# Side-chain requirements of a minibinder against sulfurtransferase TusC

The target was the sulfurtransferase TusC from Gammaproteobacteria.

Target sequence: MNKPKTKKLLFLFRHAPYGSALAKEGIDAVLAASAYDQDLSVLFMDDGVFQLLKHQKPDDIEEKNIINILSAFTLYDIQSLFVCQESLAERGLRNTDIAIGINIVAHNTVSQLLSQQDHILSF

Starting binder sequence: LRNFGLTIIRNPNSADDDEFWDVLLEVLRLFVAYKRAPPEERARIRRELVRATRRLERLKREAERAN

This is the structural model for those sequences.
Amino acid sequence: MNKPKTKKLLFLFRHAPYGSALAKEGIDAVLAASAYDQDLSVLFMDDGVFQLLKHQKPDDIEEKNIINILSAFTLYDIQSLFVCQESLAERGLRNTDIAIGINIVAHNTVSQLLSQQDHILSF
Amino acid sequence: LRNFGLTIIRNPNSADDDEFWDVLLEVLRLFVAYKRAPPEERARIRRELVRATRRLERLKREAERAN
Repeated sequence: MNKPKTKKLLFLFRHAPYGSALAKEGIDAVLAASAYDQDLSVLFMDDGVFQLLKHQKPDDIEEKNIINILSAFTLYDIQSLFVCQESLAERGLRNTDIAIGINIVAHNTVSQLLSQQDHILSF
Repeated sequence: LRNFGLTIIRNPNSADDDEFWDVLLEVLRLFVAYKRAPPEERARIRRELVRATRRLERLKREAERAN
């Protein structure tokens, strides 16, 4: 019996976290998939870039989205994390507004990344 | 089974999925469905998730033994 062929799976986050549980479900799905030795990538683009913001307020519920994402992904050795540069620029966001350890990539790299995946799971 | 806002996009140039991959995607769908389903559907979805997860783990073990 042949070993299952590794496929490329990308988790795509395009929507802001406001009033949505999809960000949490998406995080949980990444973690569930990480147990199965697949080639996983995570991409934030469009309004999904708002999930990565550093929060300045002491209220920790919404502020913890970025910390929880990074902590969970780092714990499971998920290192292929990307954010679209143009999506940040269009929203007036700078590299210093987002968390450390994510790859900021230009639109052409985003296009190449998406075209290389066997499946894209969009949340 | 409803996808509850999850969209799965398959690359048309990708090779056909094998059984392991098909079951993995089903586990992910059921995982999201369980988290979002109303209470009256949750028990059924949980049973399907447990069944699919057991199948996925069996397929993983069989693949590891073939090596």

All structures and changes in binding described here were predicted by computation, and none was measured.

## 1. F20Y+K35R

The F20Y+K35R mutant was predicted to be affinity-reducing relative to the starting design, which remained the incumbent. Both mutations lay in the binder's first helix. Phe20 had rested against the target's Tyr36, whereas tyrosine only grazed Tyr36 and Gln38. Arg35 kept the salt bridge that lysine had made with the target's Asp28 and no longer sat near the like-charged Lys24, but it lost contact with Glu25.

Elsewhere, the first helix gained some packing, while hydrogen bonds from the binder's Asn11 and Ala15 to the target's Ser115 and Lys7, respectively, disappeared. Neither mutation could be held responsible alone.

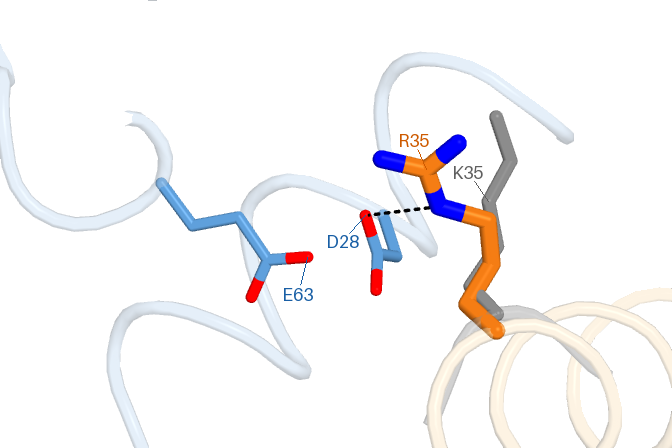
K35R near the target's Asp28 and Glu63, with the old binder laid onto the new pose, the old side chain in gray, the new one in orange and target residues in blue. Here and below, any dashes link polar atoms that lie close in one sampled model; the text counts only contacts that most of the models share.

## 2. F31R

It seemed from the prediction that the F31R mutant bound the target more strongly than the incumbent, and the mutation was carried forward. Phe31, in the binder's first helix, had placed a nonpolar ring against the target's Asp28. Arginine formed a salt bridge with that carboxylate and also lay against Ala32, while the binder's Lys35 gave up its own bridge to Asp28 but stayed in contact. A long, cationic side chain probably suited this site, where an acidic residue adjoins a small nonpolar one.

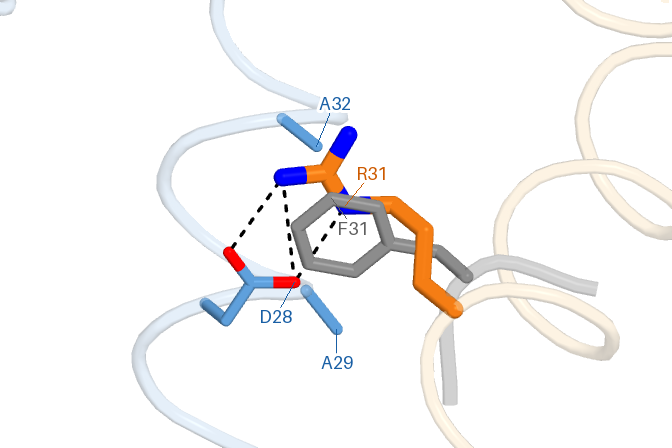
F31R beside the target's Asp28, Ala29 and Ala32.

## 3. D18I

In the D18I mutant, the binder's predicted hold on the target was much weaker, and the mutation was discarded. Asp18, in the loop before the binder's first helix, had only brushed the target's Pro4 and Lys5. With isoleucine, the complex could not be modelled reliably. So marginal a contact did not explain the loss, although a branched, hydrophobic residue may have been ill suited to this polar loop.

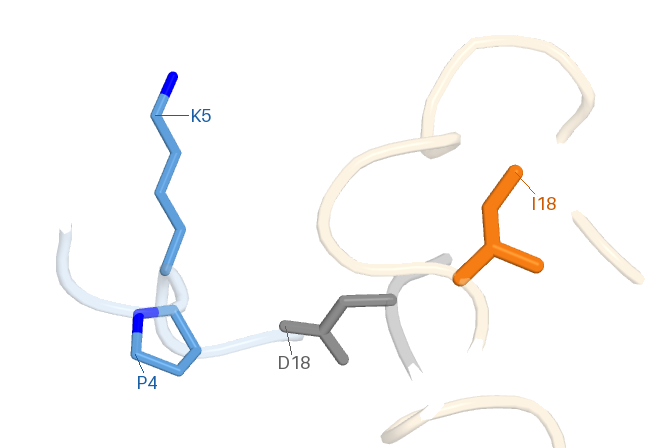
D18I near the target's Pro4 and Lys5.

## 4. L28T

The L28T mutant's predicted affinity for the target decreased sharply, and the incumbent stood. From the binder's first helix, Leu28 had reached a hydrophobic patch formed by the target's helical Ala29 and Ala33 and by Leu121 on a strand. The mutant yielded no dependable arrangement of the two chains. Threonine, being shorter, polar and less favorable in a helix, probably could not fill this space.

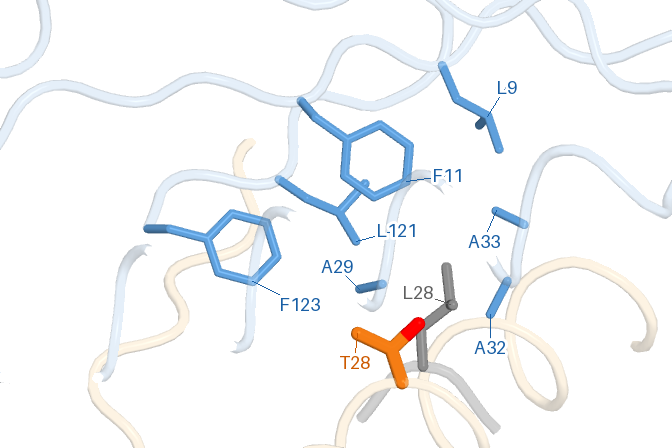
L28T among the target's Leu9, Phe11, Ala29, Ala32, Ala33, Leu121 and Phe123.

## 5. T7A+K60E

The T7A+K60E mutant was expected to bind the target far less avidly than the incumbent and was not retained. Thr7, in the binder's strand, had shared a backbone hydrogen bond with the target's Ser122. Lys60, in the second helix, had hydrogen-bonded to the backbone of the target's Ala35 and leaned against Tyr36.

The mutant's placement was too uncertain for new contacts to be read. Alanine can make the same backbone bond but favors strands less, and glutamate cannot replace lysine as a hydrogen-bond donor. Either change, or both, could have mattered.

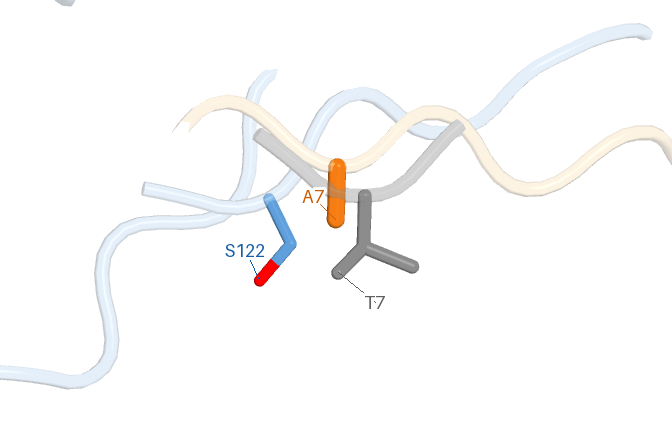
T7A beside the target's Ser122.

## 6. N11Q

N11Q was affinity-reducing in the prediction, leaving the incumbent in place. Asn11, just beyond the binder's strand, had hydrogen-bonded to the backbone of the target's Ser115 and Gln117. Glutamine preserved the main-chain bond to Asp118 and touched Gln117, but bonded to the backbone of Leu114 instead.

The binder's Ser14 also lost its hydrogen bond to the target's Asp118, and Ile8 its contact with Leu121, although Leu28 gained one with Phe11. The extra methylene apparently disturbed a polar network that fitted the shorter amide.

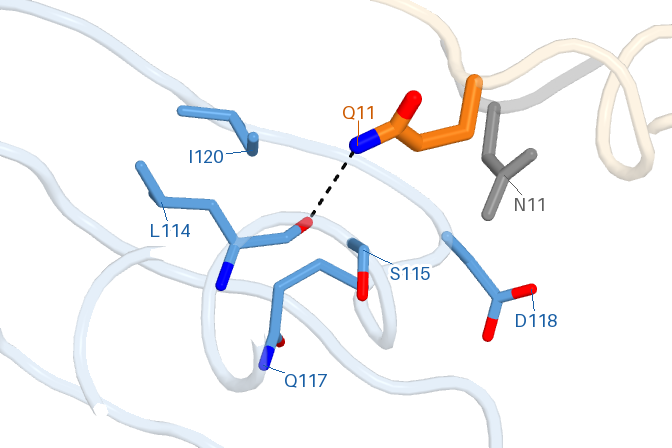
N11Q among the target's Leu114, Ser115, Gln117, Asp118 and Ile120.

## 7. R10P+R36M

The R10P+R36M mutant appeared in the prediction to bind much more strongly than the incumbent, and both mutations joined F31R. In the binder's strand, Pro10 lay against the target's His119 as arginine had done, and its ring may have stiffened the backbone. In the first helix, Met36 exchanged arginine's salt bridge with the target's Glu25 for broader contact with Ala21, Leu22 and Glu25, a surface plausibly suited to a flexible, nonpolar chain.

The binder's Ile9, Trp21 and Leu25 gained contacts with the target's Ile120, Asp118 and Leu9, respectively. The improvement came despite the loss of polar bonds from the binder's Ala15 and Asp17 to the target's Lys7, and from Asp17 to His119. It could not be apportioned between the mutations.

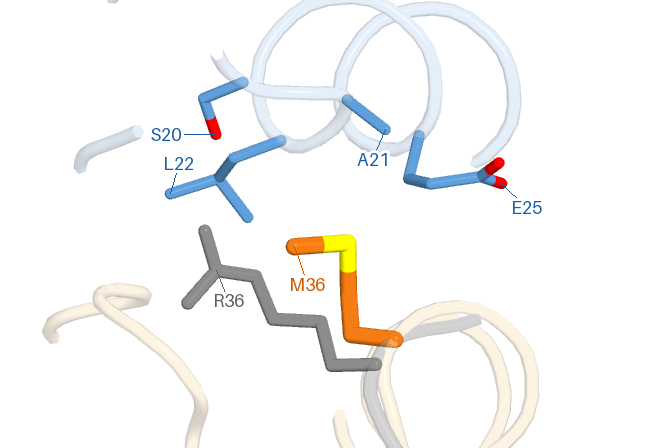
R36M beside the target's Ser20, Ala21, Leu22 and Glu25.

## 8. L24I

With L24I, the binder's modelled hold on the target was much weaker, so leucine was kept. Both isomers, in the binder's first helix, touched the target's Tyr36. The differences lay elsewhere: the binder's Phe20 lost contact with Tyr36, Trp21 with Asp118, and Pro10 with His119. Branching close to the backbone may have shifted the helix, although these small changes did not fully explain so large an effect.

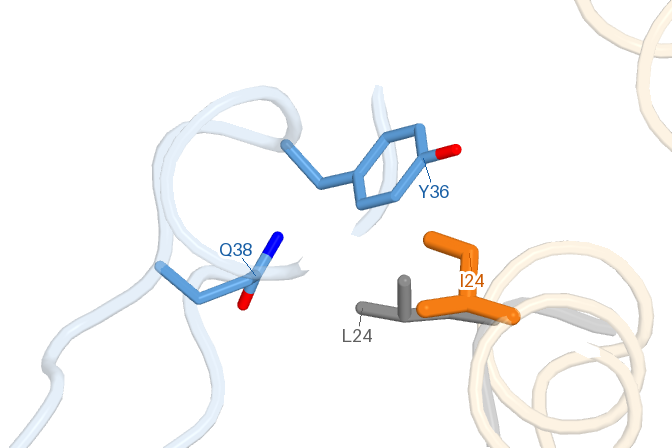
L24I beside the target's Tyr36 and Gln38.

## 9. M36N

The computed affinity of the M36N mutant fell steeply, and methionine was retained. Asparagine at this first-helix position left the target's Ala21 and Leu22 uncovered and scarcely reached Glu25. The binder's Trp21 and Leu25 also lost their recently acquired contacts. A salt bridge between the binder's Arg31 and the target's Asp28, absent from the incumbent's model, reappeared without compensating. Position 36 thus seemed to need the length and nonpolar surface that methionine offered and arginine had partly supplied.

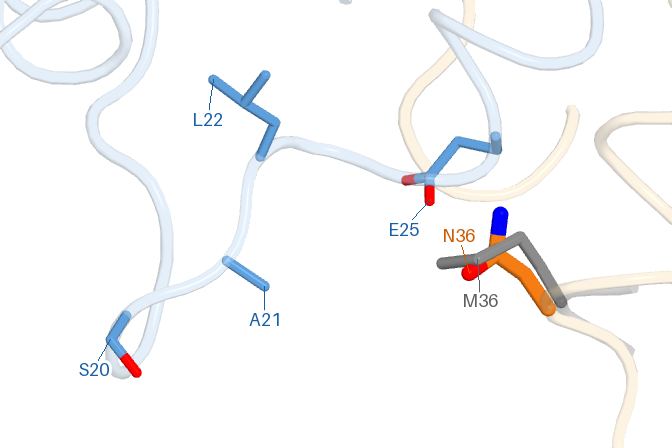
M36N near the target's Ser20, Ala21, Leu22 and Glu25.

## 10. F20L

The F20L mutant was expected to bind about as avidly as the incumbent and did not displace it. Leucine in the binder's first helix gave up phenylalanine's contact with the target's Tyr36 and only skimmed Gln38. The binder's terminal Asn67 also parted from the target's Lys3. The ring at position 20 therefore appeared dispensable, perhaps because other binder residues also covered Tyr36.

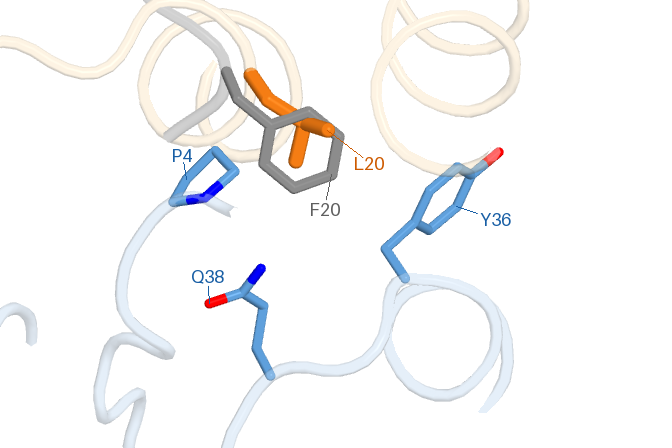
F20L near the target's Pro4, Tyr36 and Gln38.

## 11. I9L+M36I

The prediction for I9L+M36I was strongly affinity-reducing, and neither mutation was kept. Ile9, in the binder's strand, had engaged the target's Ile120 through both a backbone hydrogen bond and packing, while Met36 had covered the target's Ala21, Leu22 and Glu25. No trustworthy complex emerged for the mutant. Both mutations preserved hydrophobicity but altered shape, removing β-branching from the strand and adding it, with a shorter reach, to the helix. Their separate effects remained unknown.

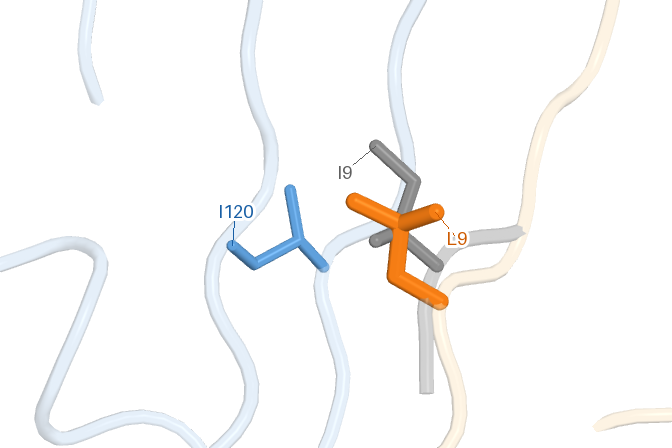
I9L beside the target's Ile120.

## 12. W21L

The W21L mutant seemed, as modelled, to bind about as strongly as the incumbent, which was retained. Trp21, in the binder's first helix, had contacted the target's Lys7, Leu9, Gln38, Asp118 and His119, and had hydrogen-bonded to the last. Leucine kept only the packing with Lys7, Leu9 and His119. Meanwhile, the binder's Ile8 reached the target's His119, and Leu25 switched from the target's Leu9 to Leu121. A smaller hydrophobic residue apparently sufficed when its neighbors could adjust.

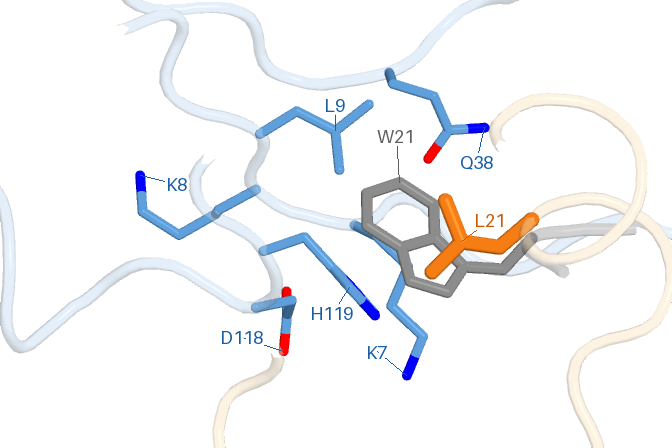
W21L among the target's Lys7, Lys8, Leu9, Gln38, Asp118 and His119.

## 13. R31F

In the R31F revertant, the binder's predicted hold on the target was weaker, and arginine stayed. In the incumbent's first helix, Arg31 had touched only the target's Ala32. Phenylalanine touched Asp28, Ala29 and Ala32, and the binder's Lys35 gained salt bridges to Glu25 and Asp28. These richer contacts did not explain the decline. The result nevertheless agreed with F31R, suggesting that a cation suited the vicinity of Asp28 even without a modelled salt bridge.

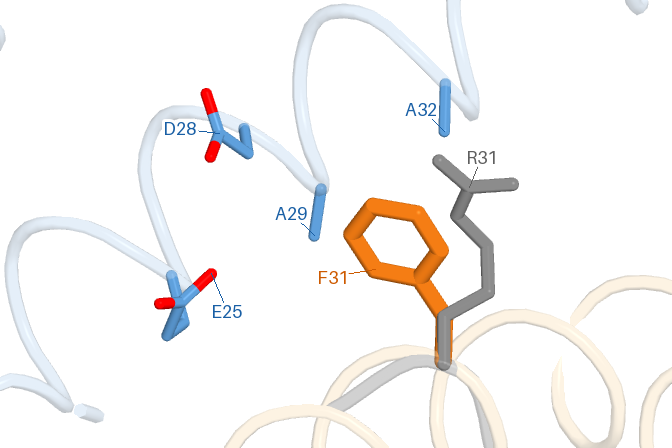
R31F beside the target's Glu25, Asp28, Ala29 and Ala32.

## 14. K35G

The K35G mutant's predicted affinity increased, and it became the incumbent. Lys35, in the binder's first helix, had rested against the target's Glu25 without forming a salt bridge. Glycine made almost no contact, but the binder's Val32 now met Glu25. Removing a long side chain may have let the helices settle together, an uncertain explanation given that glycine usually destabilizes helices.

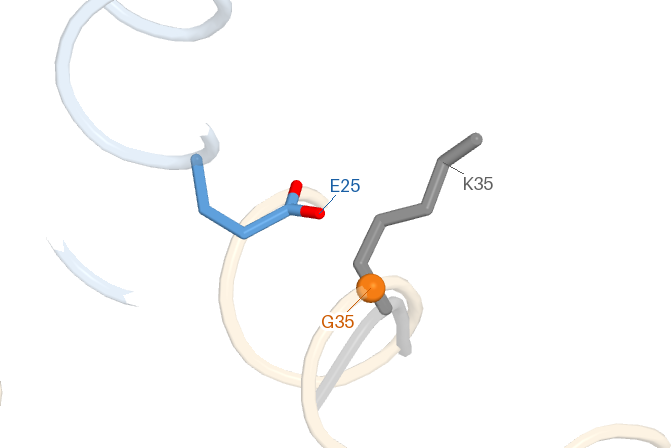
K35G near the target's Glu25.

## 15. I9T+S14T

The I9T+S14T mutant was predicted to bind much as the incumbent did and was not adopted. Thr9 maintained the binder strand's backbone bond to the target's Ile120 but lost isoleucine's packing against it. In the following loop, Thr14 likewise kept serine's hydrogen bond to the target's Asp118 without the accompanying packing. The binder's Asp16 lost its backbone bond to the target's Lys7. Preserving the bonds at both mutated positions may have been enough.

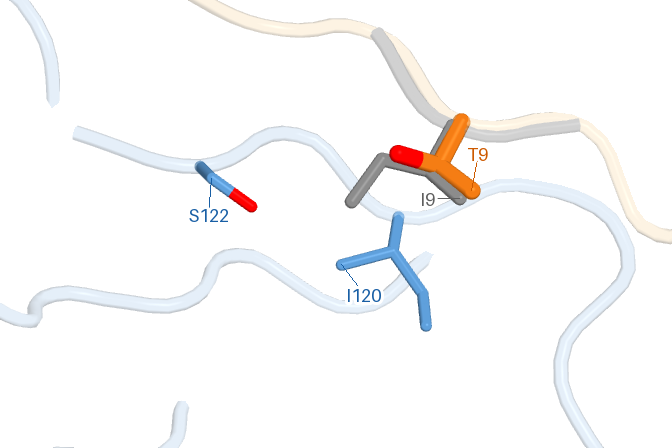
I9T beside the target's Ile120 and Ser122.

## 16. I9S

I9S was classed as affinity-reducing by the prediction and was discarded. Like threonine, serine in the binder's strand kept the backbone bond to the target's Ile120 and lost the packing, and Asp16 again lost its bond to the target's Lys7. The contacts therefore did not explain why serine fared worse. A preference for β-branched, strand-favoring residues would fit every variant at position 9, although threonine and leucine were tested only alongside other mutations.

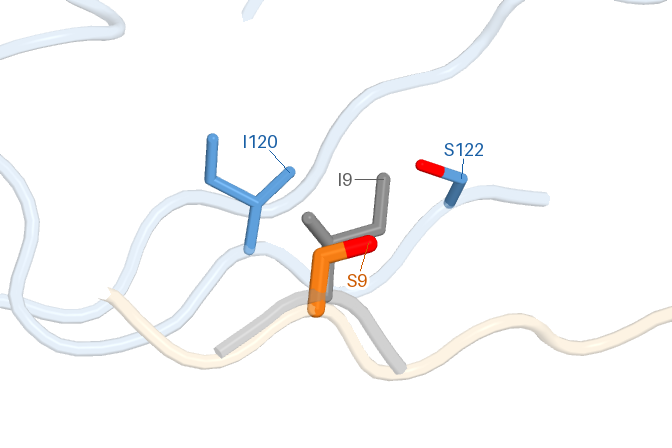
I9S beside the target's Ile120 and Ser122.

## The best design and the target's requirements

The best design carried R10P+F31R+K35G+R36M. It was predicted to bind far more strongly than the starting design, and its interface was modelled with confidence.

Final binder sequence: LRNFGLTIIPNPNSADDDEFWDVLLEVLRLRVAYGMAPPEERARIRRELVRATRRLERLKREAERAN

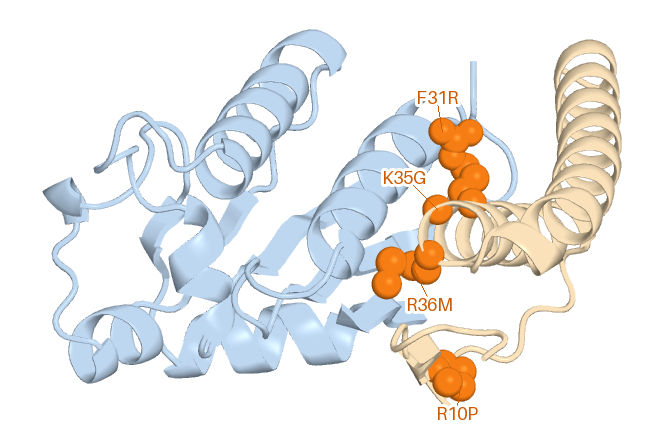
The whole final complex, with the target in pale blue, the binder in pale orange and side chains that differ from the start as orange spheres.

The predictions favored a binder strand paired with the target's Ile120 and Ser122, probably best with a β-branched residue at position 9, followed by asparagine at 11 to engage the backbone around Gln117 and Asp118. Along the first helix, they favored leucine at 24 against the target's Tyr36, leucine at 28 in the patch around Ala29, Ala33 and Leu121, and arginine at 31 near Asp28 and Ala32. Glycine was preferred to lysine at 35. Methionine at 36, over the target's Ala21 and Leu22, was favored together with proline at 10. The second helix's Leu56, Glu57 and Lys60 also met Tyr36, but their individual importance was not established.

Binder positions 20 and 21 each tolerated leucine in place of an aromatic residue. The predictions disfavored short polar residues at 9, 28 and 36, with threonine at 9 a tolerated exception in its double mutant. They also disfavored a longer amide at 11, isoleucine at 18 or 24, and the T7A+K60E, I9L+M36I and F20Y+K35R combinations. Overall, side-chain shape and reach appeared to matter more than the number of salt bridges.